Supplementary Note: Single and paired edits in an antibody Fv modelled against a Bacillales MpsC-domain protein

The target is the Na+-translocating membrane potential-generating system MpsC domain-containing protein from Bacillales. Its chosen site is a largely helical surface where acidic and basic side chains lie close to greasy ones. A binder must bury hydrophobic surface here without stranding charge, and must place its own charges opposite the right partners. Every structure and outcome below is a computed prediction; no binding has been measured.

Target sequence: MEKSIQSELSSYIGRLFRDNFGKGPASVYVSIKADYVVIHLRDFLAPMERVLVSKHQNLMVEETRDLLMEELLPDIKATLRVRLDTEIDELYYDWSLSNRSGIILARINANELKEEDDYPEKDNVHEPFAE
Starting antibody Fv: VH: QVQLVQSGAEVKKPGASVKVSCKASGYTFILLNFSWVRQAPGQGLEWMGVIYAGSSTEYAQKLQGRVTMTTDTSTSTAYMELRSLRSDDTAVYYCARYKVLGLDVWGQGTTVTVSS VL: DIQMTQSPSSLSASVGDRVTITCRASEDIMSFFSWYQQKPGKAPKLLIYAASILQTGVPSRFSGSGSGTDFTLTISSLQPEDFATYYCQQTYDLPTFGQGTKLEIK

In silico complex, binder last:
């Protein structure tokens, strides 16, 4: 049985994090629906980061993770593009240290770039609430 | 860009130890993971181990107990020490940056000769 | 340990030829796989990681494919600078290299 694309991406992200941050997340869940890929990470903090969180230094941990994540984004984006055979329109990530979780969210262009009649509002789709 | 410069050639006797250095330059040392790979004369590549940022290590099973990998962030230098040398440890030793599940930047290599 | 077996061990080809080198893993390694090029007296150079992703600066005539146990490196139109030894590597578990494929001028 061929492994699912979600399983393969989960393994890739887990190994990428372990190899570049010294500790991988305990779990990685990948969901692919419509125009989105959601990658949910749990329990990814290294021992030193856990100490900093216990000392209420959450912002320092988040800023450090952001800096390091920016170095990995090109490779994550390339992997998603190749494995999903689509362009990645937007890529986001964030951390919730109180929930011991992180998220990587990719918006993909399922229609490919060749189609001329792209939707303006995608257009029919509710955008996030204007702030 | 990132460059890795290794220490010079060494000649050792069986039973001795060797410590090869690998200095990184070109930008900050902050997230470098280093693998060491060796190549005996006329042979293929053999992975030896890796030291991750944060100092955890993984070593090839064959070398477990004989090898130690360390880093010194103040000098941007990675080290590999191989102990209890044998003639079949004669090889070129490479350091390489470990990123994206691959070795994307390599040092020039250090020849270690263990005379029998 | 996971064994990586390359085919062929050596190969002669002319400039302009299409060249294919294969590598087989002893167990399923998904796409945790890379290709390297090495010229005599020089360090290896990463060509492809994650089975099919081209490293920055590598010419587009190189491509990689495969997943699971069977992997292929293709050079679409061989150039003089491509004569070298090619190594595969798995990174699924403790990394191991294939034995190498020497590509020579015919």
């Amino acid at each position: 049985m061929e492994k699912s694309i979600q399983s393969e991406l989960s393994s890739y992200i887990g190994r990428l994090f372990r190899d570049n941050f010294g500790k991988g997340p305990a779990s990685v869940y990948v969901s692919i629906k419509a125009d989105y890929v959601v990658i949910h990470l749990r329990d990814f903090l290294a021992p030193m980061e856990r100490v900093l969180v216990s000392k209420h230094q959450n912002l320092m941990v988040e800023e450090t993770r952001d800096l390091l994540m920016e170095e990995l984004l090109p490779d994550i984006k390339a992997t998603l593009r190749v494995r999903l055979d689509t362009e990645i329109d937007e890529l986001y990530y964030d951390w919730s240290l109180s929930n011991r979780s992180g998220i990587i969210l990719a918006r993909i262009n399922a229609n490919e770039l060749k189609e001329e009649d792209d939707y303006p509002e995608k257009d029919n789709v509710h955008e996030p609430f204007a702030e | 860009q990132v460059q890795l410069v290794q220490s010079g050639a060494e000649v050792k006797k069986p039973g001795a130890s060797v410590k090869v250095s690998c200095k990184a330059s070109g930008y900050t040392f902050i997230l470098l993971n280093f693998s060491w790979v060796r190549q005996a004369p006329g042979q293929g590549l053999e992975w030896m181990g890796v030291i991750y940022a944060g100092s955890s290590t993984e070593y090839a099973q064959k070398l477990q107990g004989r090898v130690t990998m360390t880093t010194d962030t103040s000098t941007s230098t990675a080290y590999m020490e191989l102990r209890s040398l044998r003639s079949d440890d004669t090889a070129v030793y490479y350091c390489a940056r470990y990123k994206v599940l691959g070795l994307d930047v390599w040092g020039q290599g250090t020849t270690v000769t263990v005379s029998s | 340990d996971i064994q990586m077996t390359q085919s062929p061990s050596s190969l002669s080809a002319s400039v302009g030829d299409r060249v294919t080198i294969t590598c087989r893993a002893s167990e399923d390694i998904m796409s945790f796989f890379s290709w390297y090029q090495q010229k005599p007296g020089k360090a290896p150079k990463l060509l492809i990681y994650a089975a099919s992703i081209l490293q920055t600066g590598v010419p587009s005539r190189f491509s990689g494919s495969g997943s699971g146990t069977d992997f292929t490196l293709t050079i679409s139109s061989l150039q003089p600078e491509d004569f070298a030894t090619y190594y595969c590597q798995q990174t699924y578990d403790l990394p191991t290299f294939g034995q190498g494929t020497k590509l020579e001028i015919k």

Residues are numbered sequentially along each chain. H: and L: mark the antibody's heavy and light chains; target residues carry no prefix.

1. The first variant combines H:V100R in CDR-H3 with L:D28S in CDR-L1. In the starting design, H:V100 lightly touches L16 and N20, and L:D28 lightly touches K3. The pair is predicted to strongly destabilize the complex, and the starting design remains the current lead. The modelled pose is too uncertain to assign new contacts. Losing a negative charge near K3 may contribute, but the two edits are not separated.

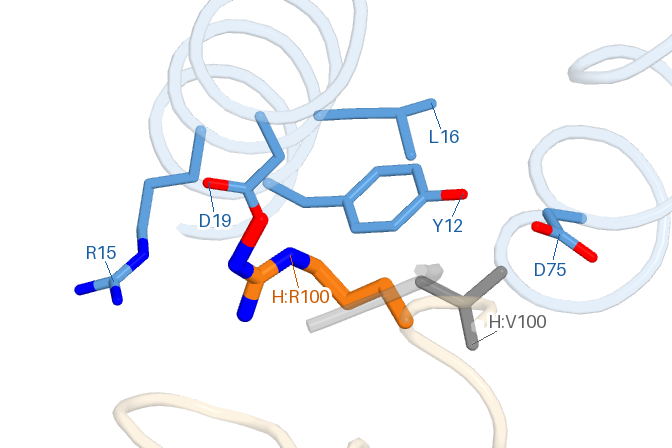
Close-up of H:V100R, with the old side chain in gray, the new one in orange and target residues Y12, R15, L16, D19 and D75 in blue. Each close-up shows one of several predicted models, with close polar atoms joined by dashes; a bond that most other predictions lack is treated as absent in the text.

2. H:S56I changes a CDR-H2 serine that has no lasting contact with the target. The predicted effect is neutral, and the edit is not carried forward. The isoleucine finds no lasting contact either, which probably explains why so little changes.

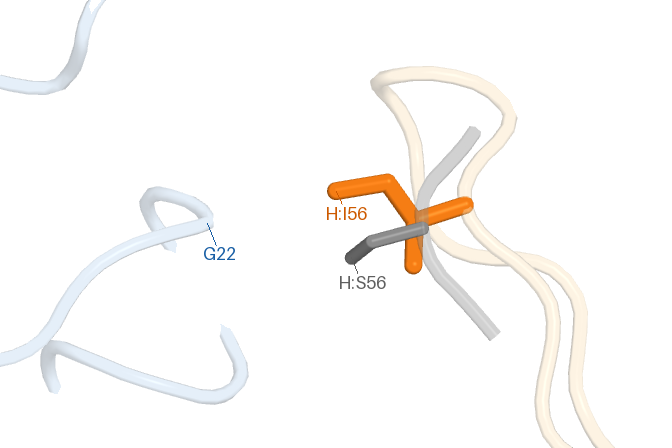
Close-up of H:S56I near target residue G22.

3. Two neighbors in CDR-H3 change together: H:R97K and H:Y98D. H:R97 makes no stable target contact, whereas H:Y98 hydrogen-bonds to D19 and packs against it. The predicted effect is strongly negative, so the current lead stands. No reliable new contacts can be read from the model. An aspartate at H:98 would bring like charge toward D19, a likely source of repulsion, though H:R97K is not tested apart from it.

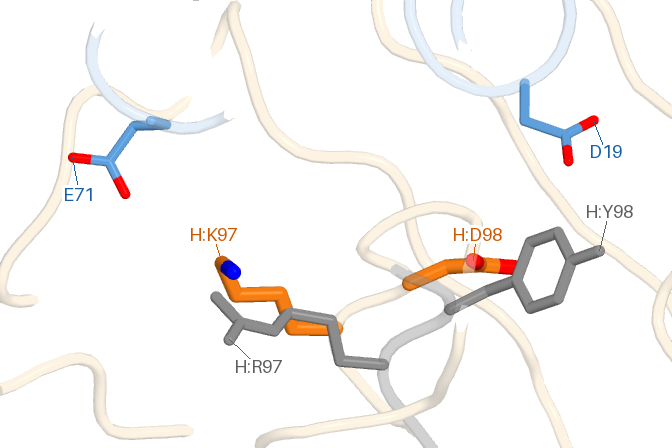
Close-up of H:Y98D and H:R97K with target residues D19 and E71.

4. This variant joins H:K99Y in CDR-H3 to L:Y49H in the light-chain framework. H:K99 lies near D75, and L:Y49 makes slight contact with D75 and A78. The combination is computed to be highly unfavorable and is set aside. Its interface is not resolved with confidence. Removing the lysine's positive charge near D75 is a plausible cause, but the histidine may share the blame.

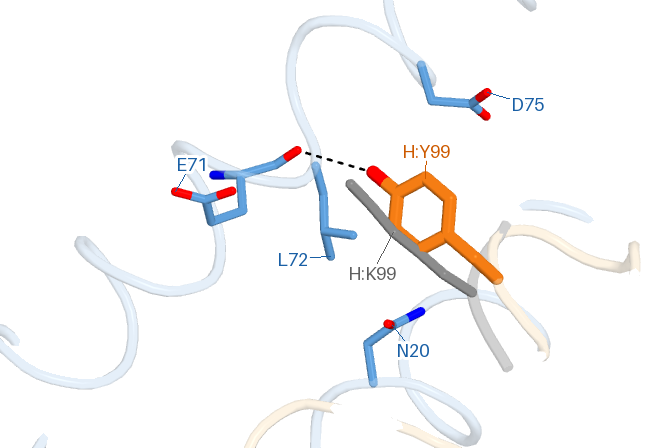
Close-up of H:K99Y with target residues N20, E71, L72 and D75.

5. H:V100N returns to the CDR-H3 valine that grazes L16 and N20, this time as a single edit. It is computed to be favorable and becomes the current lead. H:N100 hydrogen-bonds to Y12 and D75 and packs on Y12, L16 and D75; elsewhere, L:S67 gains a hydrogen bond to E8. The polar side chain probably suits this mixed surface better than valine, which cannot hydrogen-bond through its side chain.

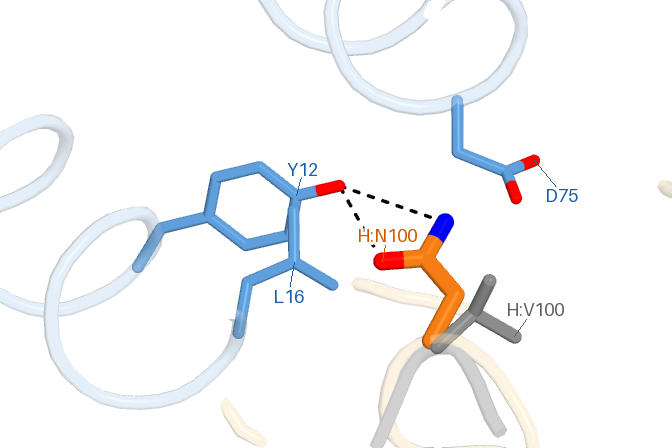
Close-up of H:V100N with target residues Y12, L16 and D75.

6. H:L32Y in CDR-H1 is paired with H:N100V. H:L32 has no stable target contact, while H:N100 holds the Y12 and D75 contacts just described. The variant ranks lower in the predictions, and H:N100 is retained. H:Y32 does gain a hydrogen bond to E71, but H:V100 only packs, on R15, L16 and D19, and packing by H:Y52, H:Y98 and H:L101 is lost. The missing polar contacts at H:100 may outweigh the new one, although the edits are not isolated.

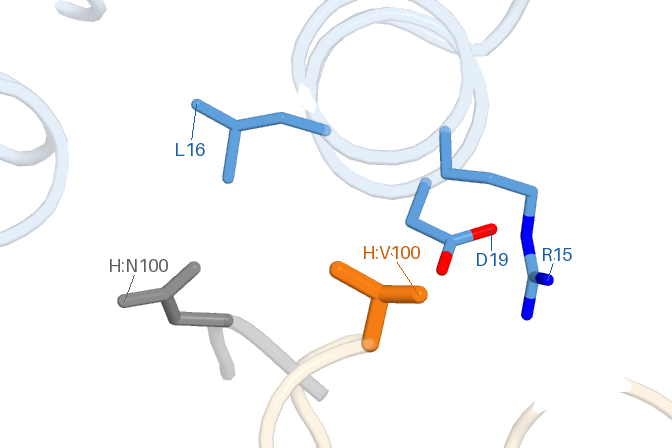
Close-up of H:N100V with target residues R15, L16 and D19, the old binder laid onto the new pose.

7. H:L31I in CDR-H1 and H:Y52L in CDR-H2 come next. H:L31 packs on L68, and H:Y52 packs on D19. Together they are predicted to stabilize the complex, and both enter the current lead. H:I31 now packs on N20, L68 and L72, and its backbone hydrogen-bonds to E71; H:L52 still packs on D19. H:F29 and H:I30 also gain packing, while L:S31 loses its hydrogen bond to R83. Wider hydrophobic contact around H:31 is a reasonable explanation, but the separate contributions remain unknown.

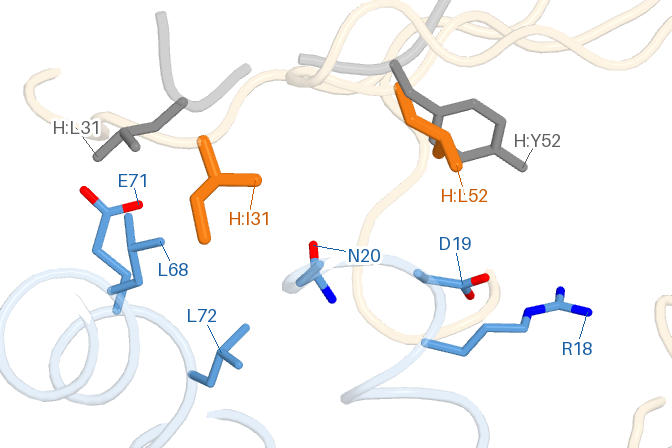
Close-up of H:L31I and H:Y52L with target residues R18, D19, N20, L68, E71 and L72.

8. H:N100V is tried again, now with L:Y92F in CDR-L3. H:N100 hydrogen-bonds to Y12 and packs on Y12 and D75; L:Y92 makes marginal contact with R15 and P128. The predicted effect is negative, and neither edit is kept. H:V100 packs on Y12, R15 and L16, while L:F92 packs on H126 and hydrogen-bonds to it through its backbone. Valine again gives up the side-chain hydrogen bond at H:100, a likely cost, but L:Y92F could also matter.

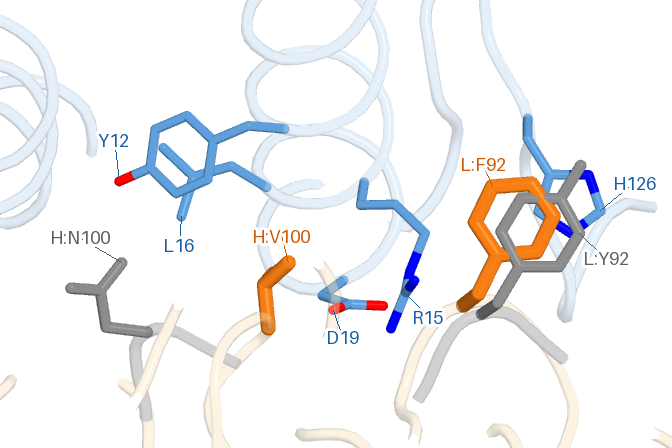
Close-up of H:N100V and L:Y92F with target residues Y12, R15, L16, D19 and H126, the old binder laid onto the new pose.

9. H:I31L restores leucine in CDR-H1, alongside L:A50V in CDR-L2. H:I31 packs on N20, L68 and L72 with a backbone hydrogen bond to E71, and L:A50 hydrogen-bonds to R83 through its backbone. The variant ranks higher, and both edits join the current lead. H:L31 keeps those contacts and adds packing on E71. L:V50 only skims T79 and R83, but H:N100 gains a hydrogen bond to T79 and L:S31 regains one to R83. The contacts do not show which edit is responsible.

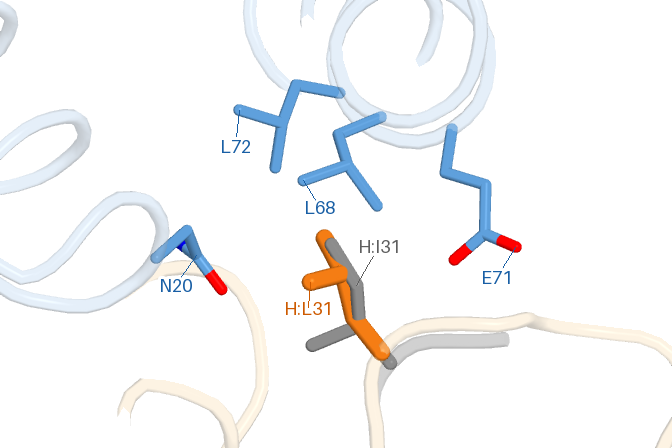
Close-up of H:I31L with target residues N20, L68, E71 and L72.

10. H:F29R in CDR-H1 is combined with L:I53W in CDR-L2. H:F29 packs on E71, and L:I53 packs on T79 and V82. This pair is computed to be strongly unfavorable, leaving the current lead in place. The model gives no dependable contacts for either new side chain. Tryptophan's bulk at L:53 may be hard to fit, but the role of H:F29R is unresolved.

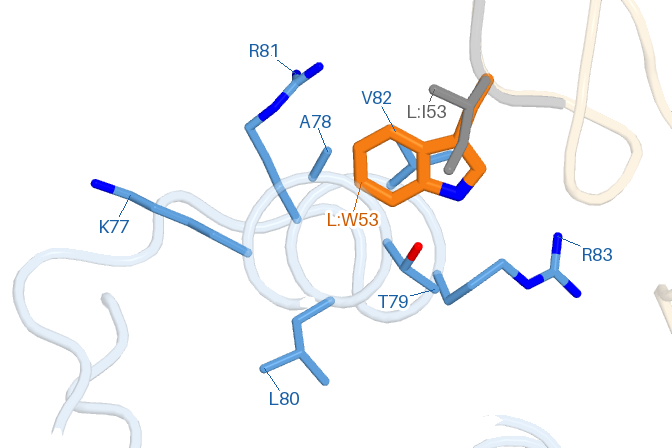
Close-up of L:I53W with target residues K77, A78, T79, L80, R81, V82 and R83, the variant laid onto the earlier design's pose.

11. H:L31E and L:I53Y alter two hydrophobic contact points: H:L31 packs on N20, L68, E71 and L72, and L:I53 on T79 and V82. The predicted effect is severely negative, and neither is adopted. The pose shifts. H:E31 has no stable contact, while L:Y53 packs on L67 and E71 and hydrogen-bonds to both. An acid at H:31 probably sits poorly near E71, though L:I53Y may also drive the change.

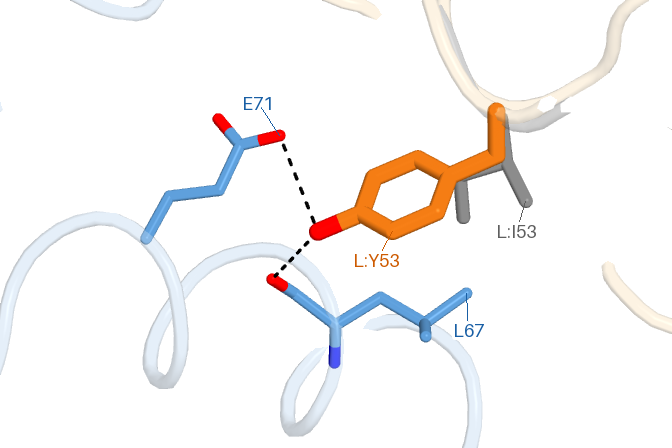
Close-up of L:I53Y with target residues L67 and E71, the old binder laid onto the new pose.

12. Two tryptophans enter the light chain, L:D28W and L:Y49W. L:D28 forms a salt bridge with K3; L:Y49 brushes A78. The variant ranks far lower, so both original residues stay. L:W28 packs on K3 and L:W49 on D75 and A78, yet H:L31 loses its backbone hydrogen bond to E71 and its packing on L72. Loss of the charge pair with K3 is one likely factor, not separable from L:Y49W.

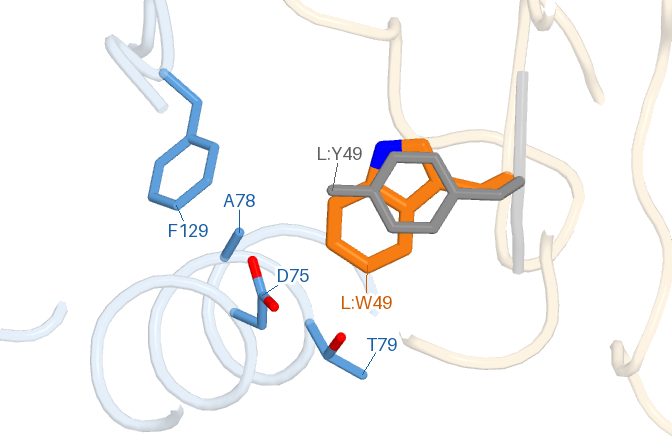
Close-up of L:Y49W with target residues D75, A78, T79 and F129, the old binder laid onto the new pose.

13. L:I53R is tested alone, replacing the isoleucine that packs on T79 and V82. It is predicted to destabilize the complex markedly and is rejected. The pose changes: L:R53 packs on L67 and forms salt bridges with E70 and E71. Those new charge pairs evidently do not compensate in the prediction, perhaps because the compact hydrophobic contact is lost.

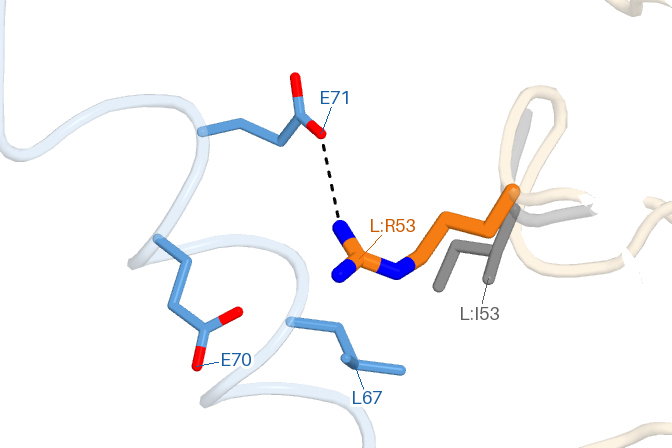
Close-up of L:I53R with target residues L67, E70 and E71, the old binder laid onto the new pose.

14. H:L31I reappears, now with L:M30F in CDR-L1. H:L31 packs on N20, L68, E71 and L72, with its backbone hydrogen bond to E71; L:M30 packs on K3, E8 and S11. The computed ranking is essentially unchanged, and the current lead is kept. H:I31 retains the N20, L68 and E71 backbone contacts, and L:F30 packs on S7, E8 and S11. Both replacements remain hydrophobic, which may be why the change is tolerated.

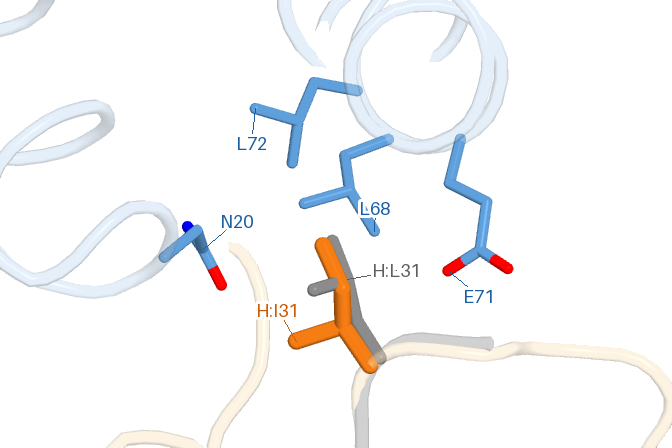
Close-up of H:L31I with target residues N20, L68, E71 and L72.

15. H:N100V is paired with L:M30F. H:N100 hydrogen-bonds to Y12 and T79 and packs on Y12 and D75; L:M30 packs on K3, E8 and S11. The variant is computed to be far less favorable, and neither edit is accepted. H:V100 packs on R15, L16 and D19, L:F30 packs on K3 and E8, and the H:31 backbone bond to E71 disappears. Losing the polar contacts of H:N100 is the likelier cause, since L:M30F is tolerated in paragraph 14 beside a different partner.

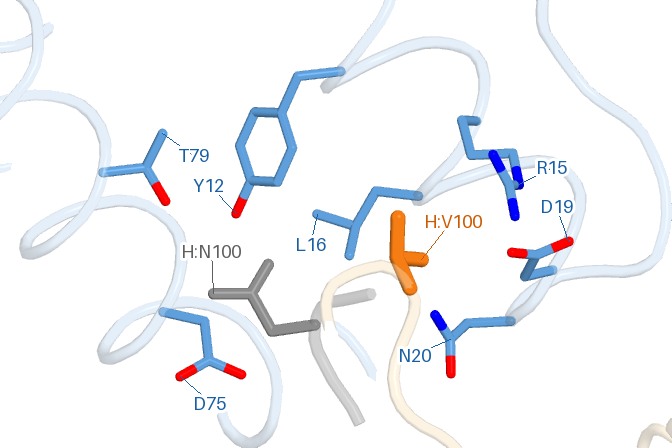
Close-up of H:N100V with target residues Y12, R15, L16, D19, N20, D75 and T79.

The overall best design is the variant of paragraph 9, which ranks far higher than the start in the predictions. It differs from the start by H:Y52L, H:V100N and L:A50V; H:31 is leucine again.

Final antibody Fv: VH: QVQLVQSGAEVKKPGASVKVSCKASGYTFILLNFSWVRQAPGQGLEWMGVILAGSSTEYAQKLQGRVTMTTDTSTSTAYMELRSLRSDDTAVYYCARYKNLGLDVWGQGTTVTVSS VL: DIQMTQSPSSLSASVGDRVTITCRASEDIMSFFSWYQQKPGKAPKLLIYVASILQTGVPSRFSGSGSGTDFTLTISSLQPEDFATYYCQQTYDLPTFGQGTKLEIK

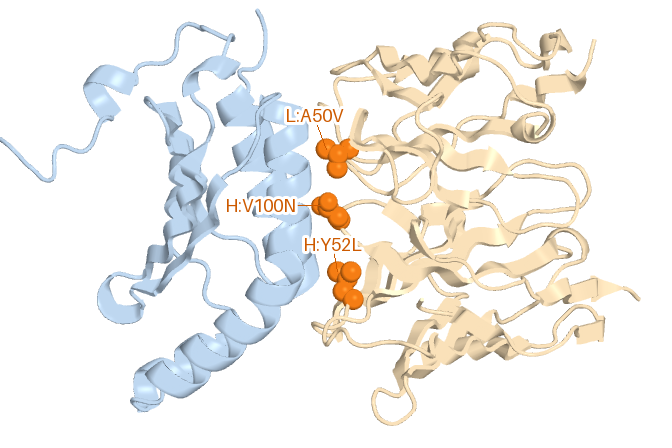
The whole final complex, with the target in pale blue, the binder in pale orange and the side chains that differ from the start as orange spheres.

The predictions favor a binder that matches both halves of this mixed surface. At H:100 they favor a compact polar side chain: asparagine improves on valine when tested alone, and each variant that restores valine ranks lower, though always with a second edit. At H:31 a medium-sized hydrophobic residue suits the patch around L68 and L72; leucine and isoleucine look nearly interchangeable, while glutamate appears only in a poor pair. L:53 favors compact isoleucine against T79 and V82. Arginine there is clearly unfavorable on its own, and tryptophan and tyrosine fall in pairs.

Charge placement also appears to matter. The final model pairs L:D28 with K3, H:K99 with D75 and H:E58 with R18, and H:Y98 hydrogen-bonds to D19. Edits that remove L:D28, H:K99 or H:Y98 all rank far lower, but only in combinations, so these lessons are provisional; H:E58 is untested. The gains accompanying H:Y52L and L:A50V are likewise unassigned. H:56 seems indifferent, and L:30 seems to accept methionine or phenylalanine. The main things to avoid are valine at H:100, acids facing D19 or E71, and large or charged replacements at L:53, even when they offer new contacts of their own.